Student: The target is a GNAT family acetyltransferase from Streptomycetaceae.

Target sequence: MTRVVVERWQVLRTVRLRALADSPGAFGATWQGEQRQPEAFWRARAEQGCWFLAHDGGGHPVGVVAAVAAPSGEPAERQLDAMWVEPRWRGRGVGEALAGAVLAWAAEQGADRVSLTVVDGNDAARGLYLRLGFRPTGEREPRPRDPGRWRERMRVGLAGPGSGLAGARGR

Starting minibinder: RYKVFDKLSEEFFKKADEFMKEFMKIGKSDKSDEEKEKEFDELDKEFLEVVEKYGALDYYLKMSLR

The predicted pose of the binder on its target:
Amino acid sequence: MTRVVVERWQVLRTVRLRALADSPGAFGATWQGEQRQPEAFWRARAEQGCWFLAHDGGGHPVGVVAAVAAPSGEPAERQLDAMWVEPRWRGRGVGEALAGAVLAWAAEQGADRVSLTVVDGNDAARGLYLRLGFRPTGEREPRPRDPGRWRERMRVGLAGPGSGLAGARGR
Amino acid sequence: RYKVFDKLSEEFFKKADEFMKEFMKIGKSDKSDEEKEKEFDELDKEFLEVVEKYGALDYYLKMSLR
Repeated sequence: MTRVVVERWQVLRTVRLRALADSPGAFGATWQGEQRQPEAFWRARAEQGCWFLAHDGGGHPVGVVAAVAAPSGEPAERQLDAMWVEPRWRGRGVGEALAGAVLAWAAEQGADRVSLTVVDGNDAARGLYLRLGFRPTGEREPRPRDPGRWRERMRVGLAGPGSGLAGARGR
Repeated sequence: RYKVFDKLSEEFFKKADEFMKEFMKIGKSDKSDEEKEKEFDELDKEFLEVVEKYGALDYYLKMSLR
């Protein structure tokens, strides 16, 4: 896993646009809307969140995830967002590795929980997060661009100092 | 209202709420996916002008990730 620094905003743009083209209904943004954005937008995006990339054996990005401030604004909480794995790389542990990077980073920042949303019907993603110890909170949200499709909020508690991420299950 | 955006004006949040309602209206419509994408793109251009005027790029980026 590698963390994206702001100087590598072009790598972030490339991977993000690929994700939007591959999964147009999966995100709150569109390929067309983001494709036209200038360098300043992409630099701000690279600075706003903590972005992680997964690469294949040839150094090509095959997955991406972001860790961002939670909507609550609580410093103890972080949000996992923008998860995407190249279709040919799905089911091979890439999503788990990306999510693990977010959990490790959140723990380093002193957070005690990580939340996310998963769109209804995305059983693969939901299964991934359940295996990592995320559990539904009971909160559900409409998607602004597709209000007929809901997303479910899930959360995991992070273990105290000295514990492995496996100890975060069920929180 | 999200705590991390306390520097943004009430006027901006009122405008942002209006745009979110318009986005949802397009999403609820019976138009084709292609037609909706075109309308979303046009509305997003208008919203970005407001975002720029109020210095709210961080808000836009965080909301777009959702």

All structures and binding outcomes here are computer predictions, not measurements.

With M24F and K45R, would you call the binder stronger or weaker?

Tutor: Stronger, as predicted, so both are kept. In helix 1, F24 retains methionine's contacts with target P142, P144 and P147 and adds R143, though a backbone hydrogen bond goes. An aromatic ring plausibly suits this proline-rich loop. Binder R45 sits near the like-charged target R36, and binder E37 gains a salt bridge to target R145. Neither mutation can take sole credit.

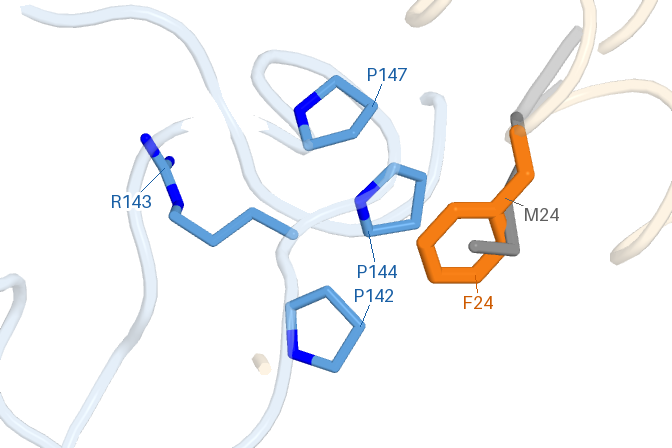
M24F beside target P142, R143, P144 and P147, with the old side chain gray, the new one orange and target residues blue. Here and below, any dashes link polar atoms that lie close in one sampled model; the description keeps to bonds found in a majority of the models.

Student: Could G27S and E37K give a tighter hold?

Tutor: No, a far looser predicted hold, with no reliable pose. Reversing binder E37's charge probably turns attraction to target R145 into repulsion, though serine could also crowd the loop that binder G27 grazes.

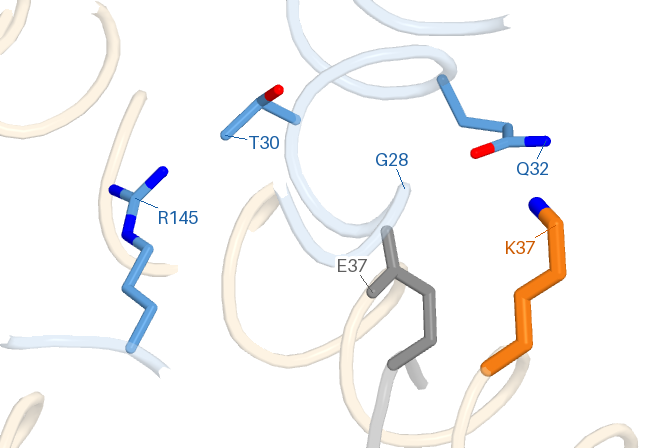
E37K with target G28, T30, Q32 and R145.

Student: Is the interaction likely to be reinforced by L57M and D58N?

Tutor: No, likely badly undermined. In binder helix 3, L57 rests on target F41 and D58 brushes target Q48. The mutant has no dependable placement, so contacts cannot say why.

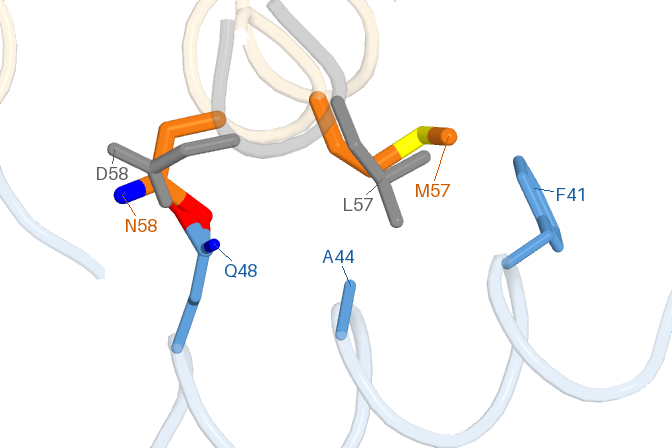
L57M and D58N with target F41, A44 and Q48.

Student: Do F24W and K28T make a stronger or weaker binder?

Tutor: Weaker, the model says. Binder T28 still meets target P147, but W24 loses target R143 and P144. Tryptophan may be too bulky to settle along this loop.

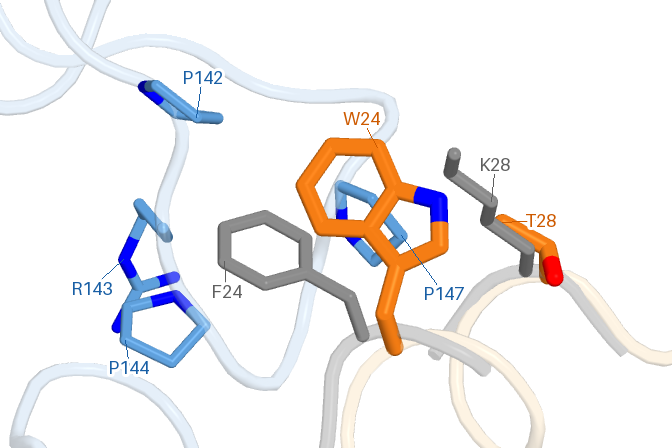
F24W and K28T with target P142, R143, P144 and P147.

Student: Could F24W with D58N tighten the hold?

Tutor: No, the predicted hold is much looser, and the pose uncertain. Both mutations have appeared in other weakened mutants, so either could be responsible.

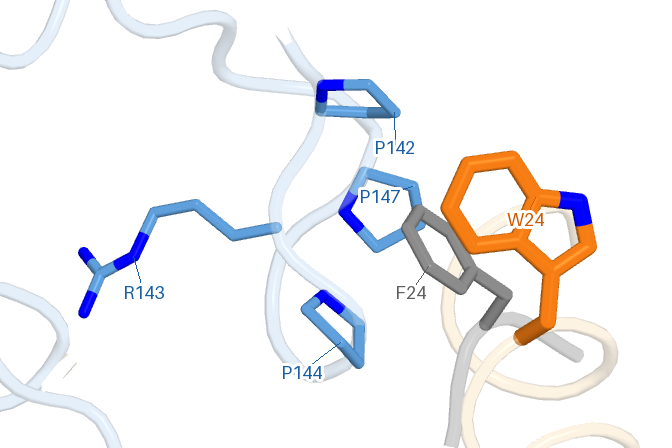
F24W with target P142, R143, P144 and P147.

Student: Are R45E and M63Y likely to reinforce the interaction?

Tutor: No, likely to undermine it. Glutamate looks a natural partner for target R36, and binder M63 has no stable contact to lose. With no trustworthy pose, the result goes unexplained.

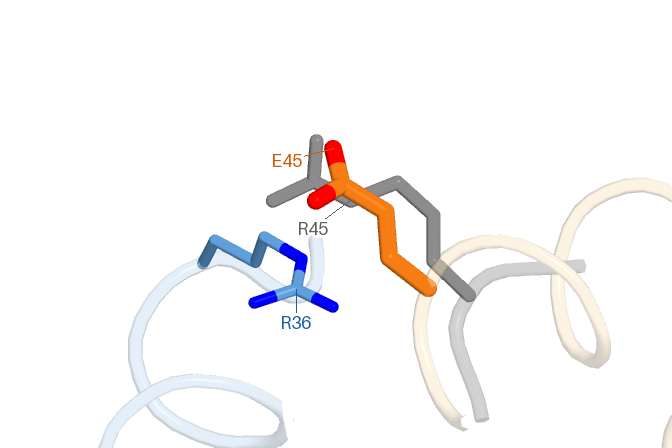
R45E with target R36.

Student: Would you call the F40H, L65V mutant stronger or weaker?

Tutor: Far weaker in the prediction, without a convincing pose. Binder F40 lies against target R145, and binder L65 against target W51 and D81. Smaller side chains may leave both patches poorly covered.

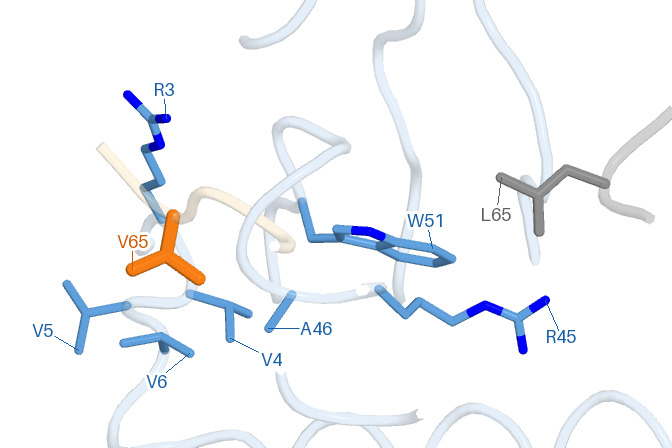
L65V laid onto the earlier design's pose, with target R3, V4, V5, V6, R45, A46 and W51.

Student: Could E37N and M63Y give a firmer grip?

Tutor: No, a looser one is expected. Neutral N37 gives up the salt bridge to target R145, although binder D44 forms one instead. Binder Y63 finds no lasting contact, so neither new side chain offers the target anything steady.

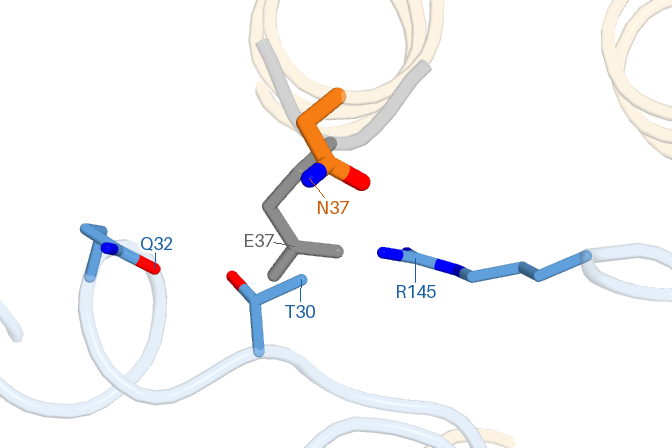
E37N with target T30, Q32 and R145.

Student: Is binding likely to be reinforced by F23Y and R66S?

Tutor: Yes, likely reinforced, and both join the best design so far. Binder F23 only skims target P144, whereas Y23 leans on target R145. At the binder's tip, S66 hydrogen-bonds to target D81 and removes a positive charge near target R151 and R153, which may help. Binder D44 also replaces E37 as target R145's salt-bridge partner.

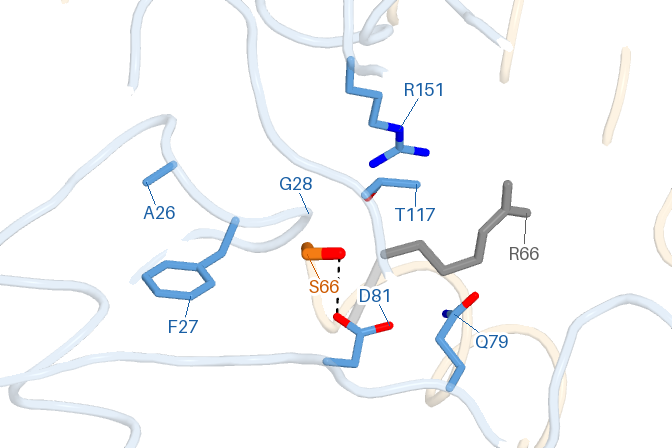
R66S with target A26, F27, G28, Q79, D81, T117 and R151.

Student: With F24Y and K62Y, is the binder stronger or weaker?

Tutor: Stronger by prediction, and both carry forward. Binder Y24 keeps the three target prolines but drops R143. Like the lysine, Y62 touches target V68 and hydrogen-bonds to the A69 backbone. It trades target P71 for packing on Q48 and A69, plus a backbone hydrogen bond to Q48. Its ring may fill this site better, though the mutations are not separated.

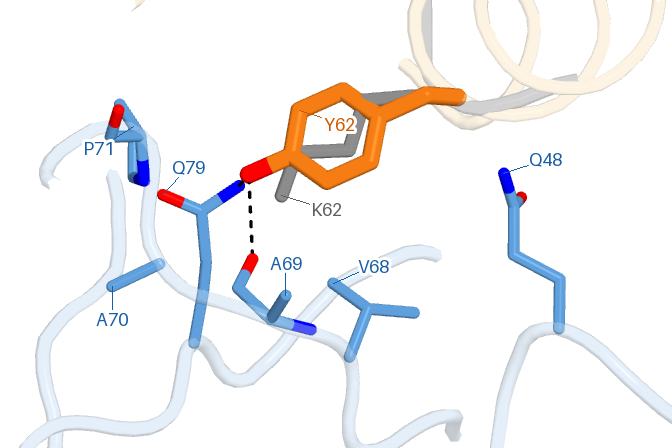
K62Y with target Q48, V68, A69, A70, P71 and Q79.

Student: Could K21E and S66R tighten the hold?

Tutor: No, the predicted hold stays similar, so neither is kept. Binder position 21 makes no steady contact either way. Binder R66 forms a salt bridge with target D81 but sits near target R151, and the effects may cancel. This also cautions against crediting serine alone for the earlier gain.

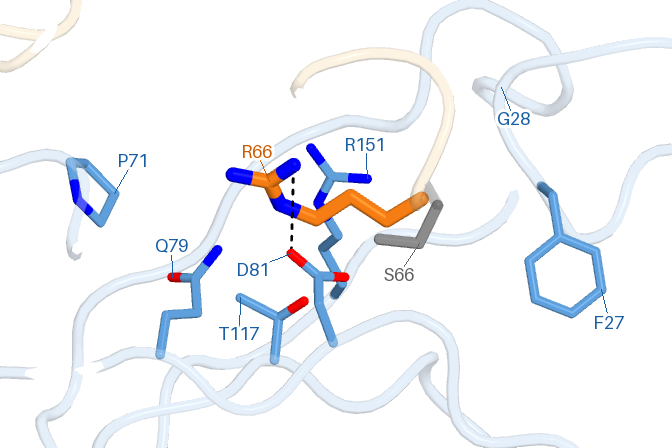
S66R with target F27, G28, P71, Q79, D81, T117 and R151.

Student: Are L48I and L57K likely to strengthen the interaction?

Tutor: No, likely to weaken it. Binder position 48 grazes target Q37 either way. L57's packing on target F41 dwindles to glancing contact with lysine, suggesting that this ring prefers a nonpolar neighbor.

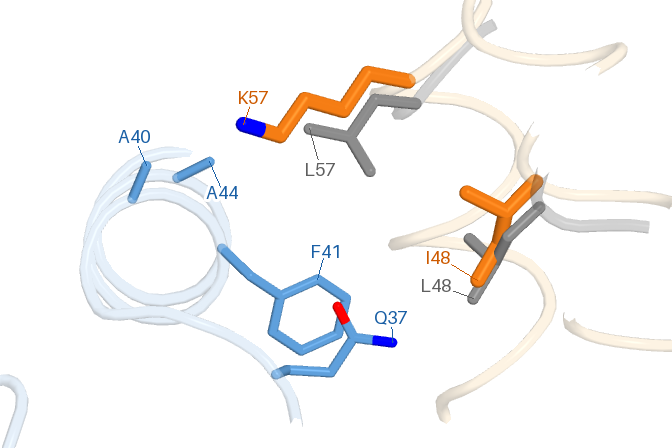
L57K and L48I with target Q37, A40, F41 and A44.

Student: Would Y62D and S66R leave a stronger or weaker binder?

Tutor: A far weaker one, as modelled. Binder D62 loses tyrosine's contacts and puts a negative charge near target D81, while binder R66 makes only faint contact. Since S66R was tolerated earlier, aspartate is the likelier cause.

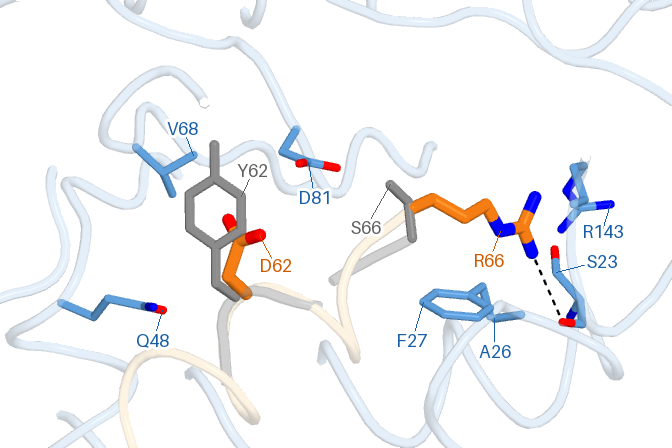
S66R and Y62D with target S23, A26, F27, Q48, V68, D81 and R143.

Student: Could D41N and Y62R give a tighter hold?

Tutor: No, a much looser computed hold. Binder N41 shifts to target T30 and Q32, losing aspartate's salt bridge to R36 and hydrogen bond to the G33 backbone. Binder R62 gains a salt bridge to target D81 but leaves Q48, and binder V4 comes off target P71. One new charge pair apparently cannot repay these losses.

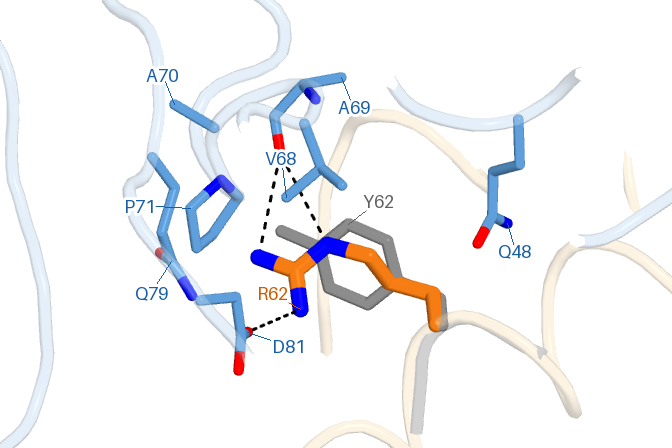
Y62R with target Q48, V68, A69, A70, P71, Q79 and D81.

Student: Is the interaction likely to be reinforced by R45Y and S64Y?

Tutor: No, likely undermined. Binder Y45 still lies on target R36. Binder S64 hydrogen-bonds to target R45 and, through its backbone, to R16 and G28. Y64 swaps these for target A29, P144 and R145, perhaps because it is too large for serine's niche.

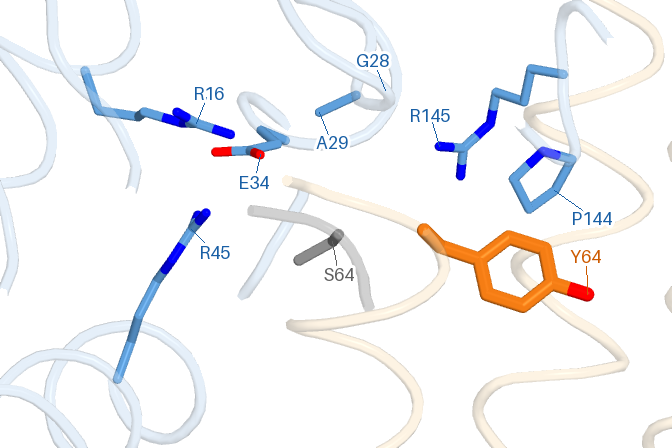
S64Y with target R16, G28, A29, E34, R45, P144 and R145.

Student: Would you call the D44N, S64V mutant stronger or weaker?

Tutor: Much weaker, by prediction. Binder N44 loses the salt bridge to target R145. Binder V64, lacking a hydroxyl, merely brushes target G28 and A29, and serine's hydrogen bonds are gone. Either polar loss could matter.

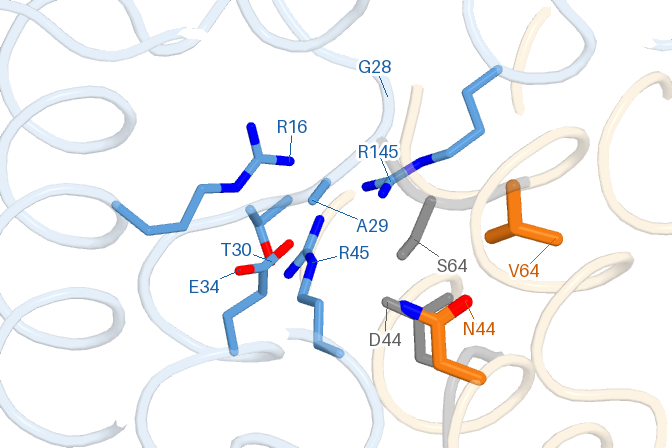
S64V and D44N with target R16, G28, A29, T30, E34, R45 and R145.

Student: Could R45K and Y62W improve the grip?

Tutor: No, the modelled grip stays similar, and neither is kept. Binder K45 meets target R36 as arginine does. Binder W62 preserves the hydrogen bonds to target Q48 and A69 and packs against V68 and P71, so either large ring seems acceptable.

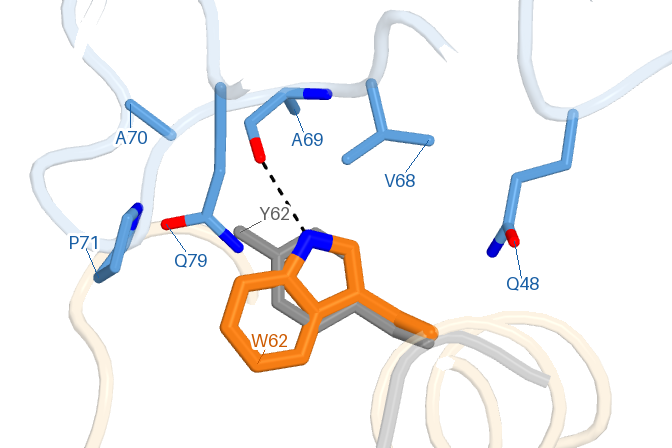
Y62W with target Q48, V68, A69, A70, P71 and Q79.

Student: Which design is best overall?

Tutor: The one carrying F23Y, M24Y, K45R, K62Y and R66S. It has a confidently modelled interface and is predicted to bind far better than the start.

Final sequence: RYKVFDKLSEEFFKKADEFMKEYYKIGKSDKSDEEKEKEFDELDREFLEVVEKYGALDYYLYMSLS

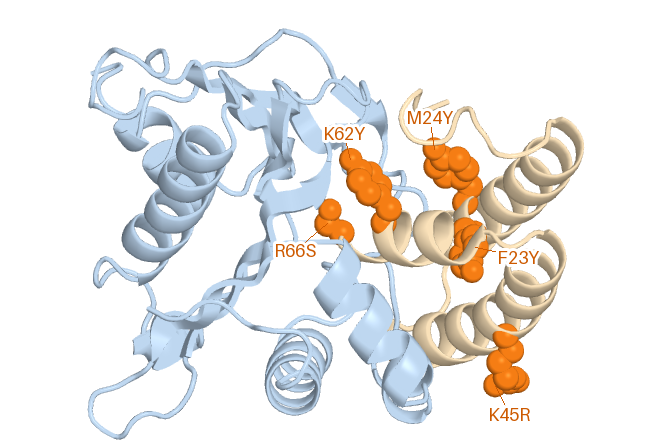
The final complex, with the target pale blue, the binder pale orange and side chains that differ from the start as orange spheres.

Student: What does this target want from a binder?

Tutor: The mutations come in pairs, so single-position preferences are inferences. The predictions favor aromatics at binder positions 23, 24 and 40 against the target's P142 to P147 loop, with tyrosine or phenylalanine at 24. They favor aspartates at binder 41 and 44, facing target R36 and R145, while keeping binder E37 and D58 and a basic residue at 45.

Along binder helix 3, they favor leucines at 57 and 65 against target F41 and W51, a large aromatic at 62 by target V68 and A69, and a small hydrogen-bonding serine at 64. The tip, position 66, accepts serine or arginine.

They argue against tryptophan at binder 24, lysine at 37 or 57, aspartate or arginine replacing the ring at 62, bulkier residues at 64, and neutralizing the acids that face the target's arginines.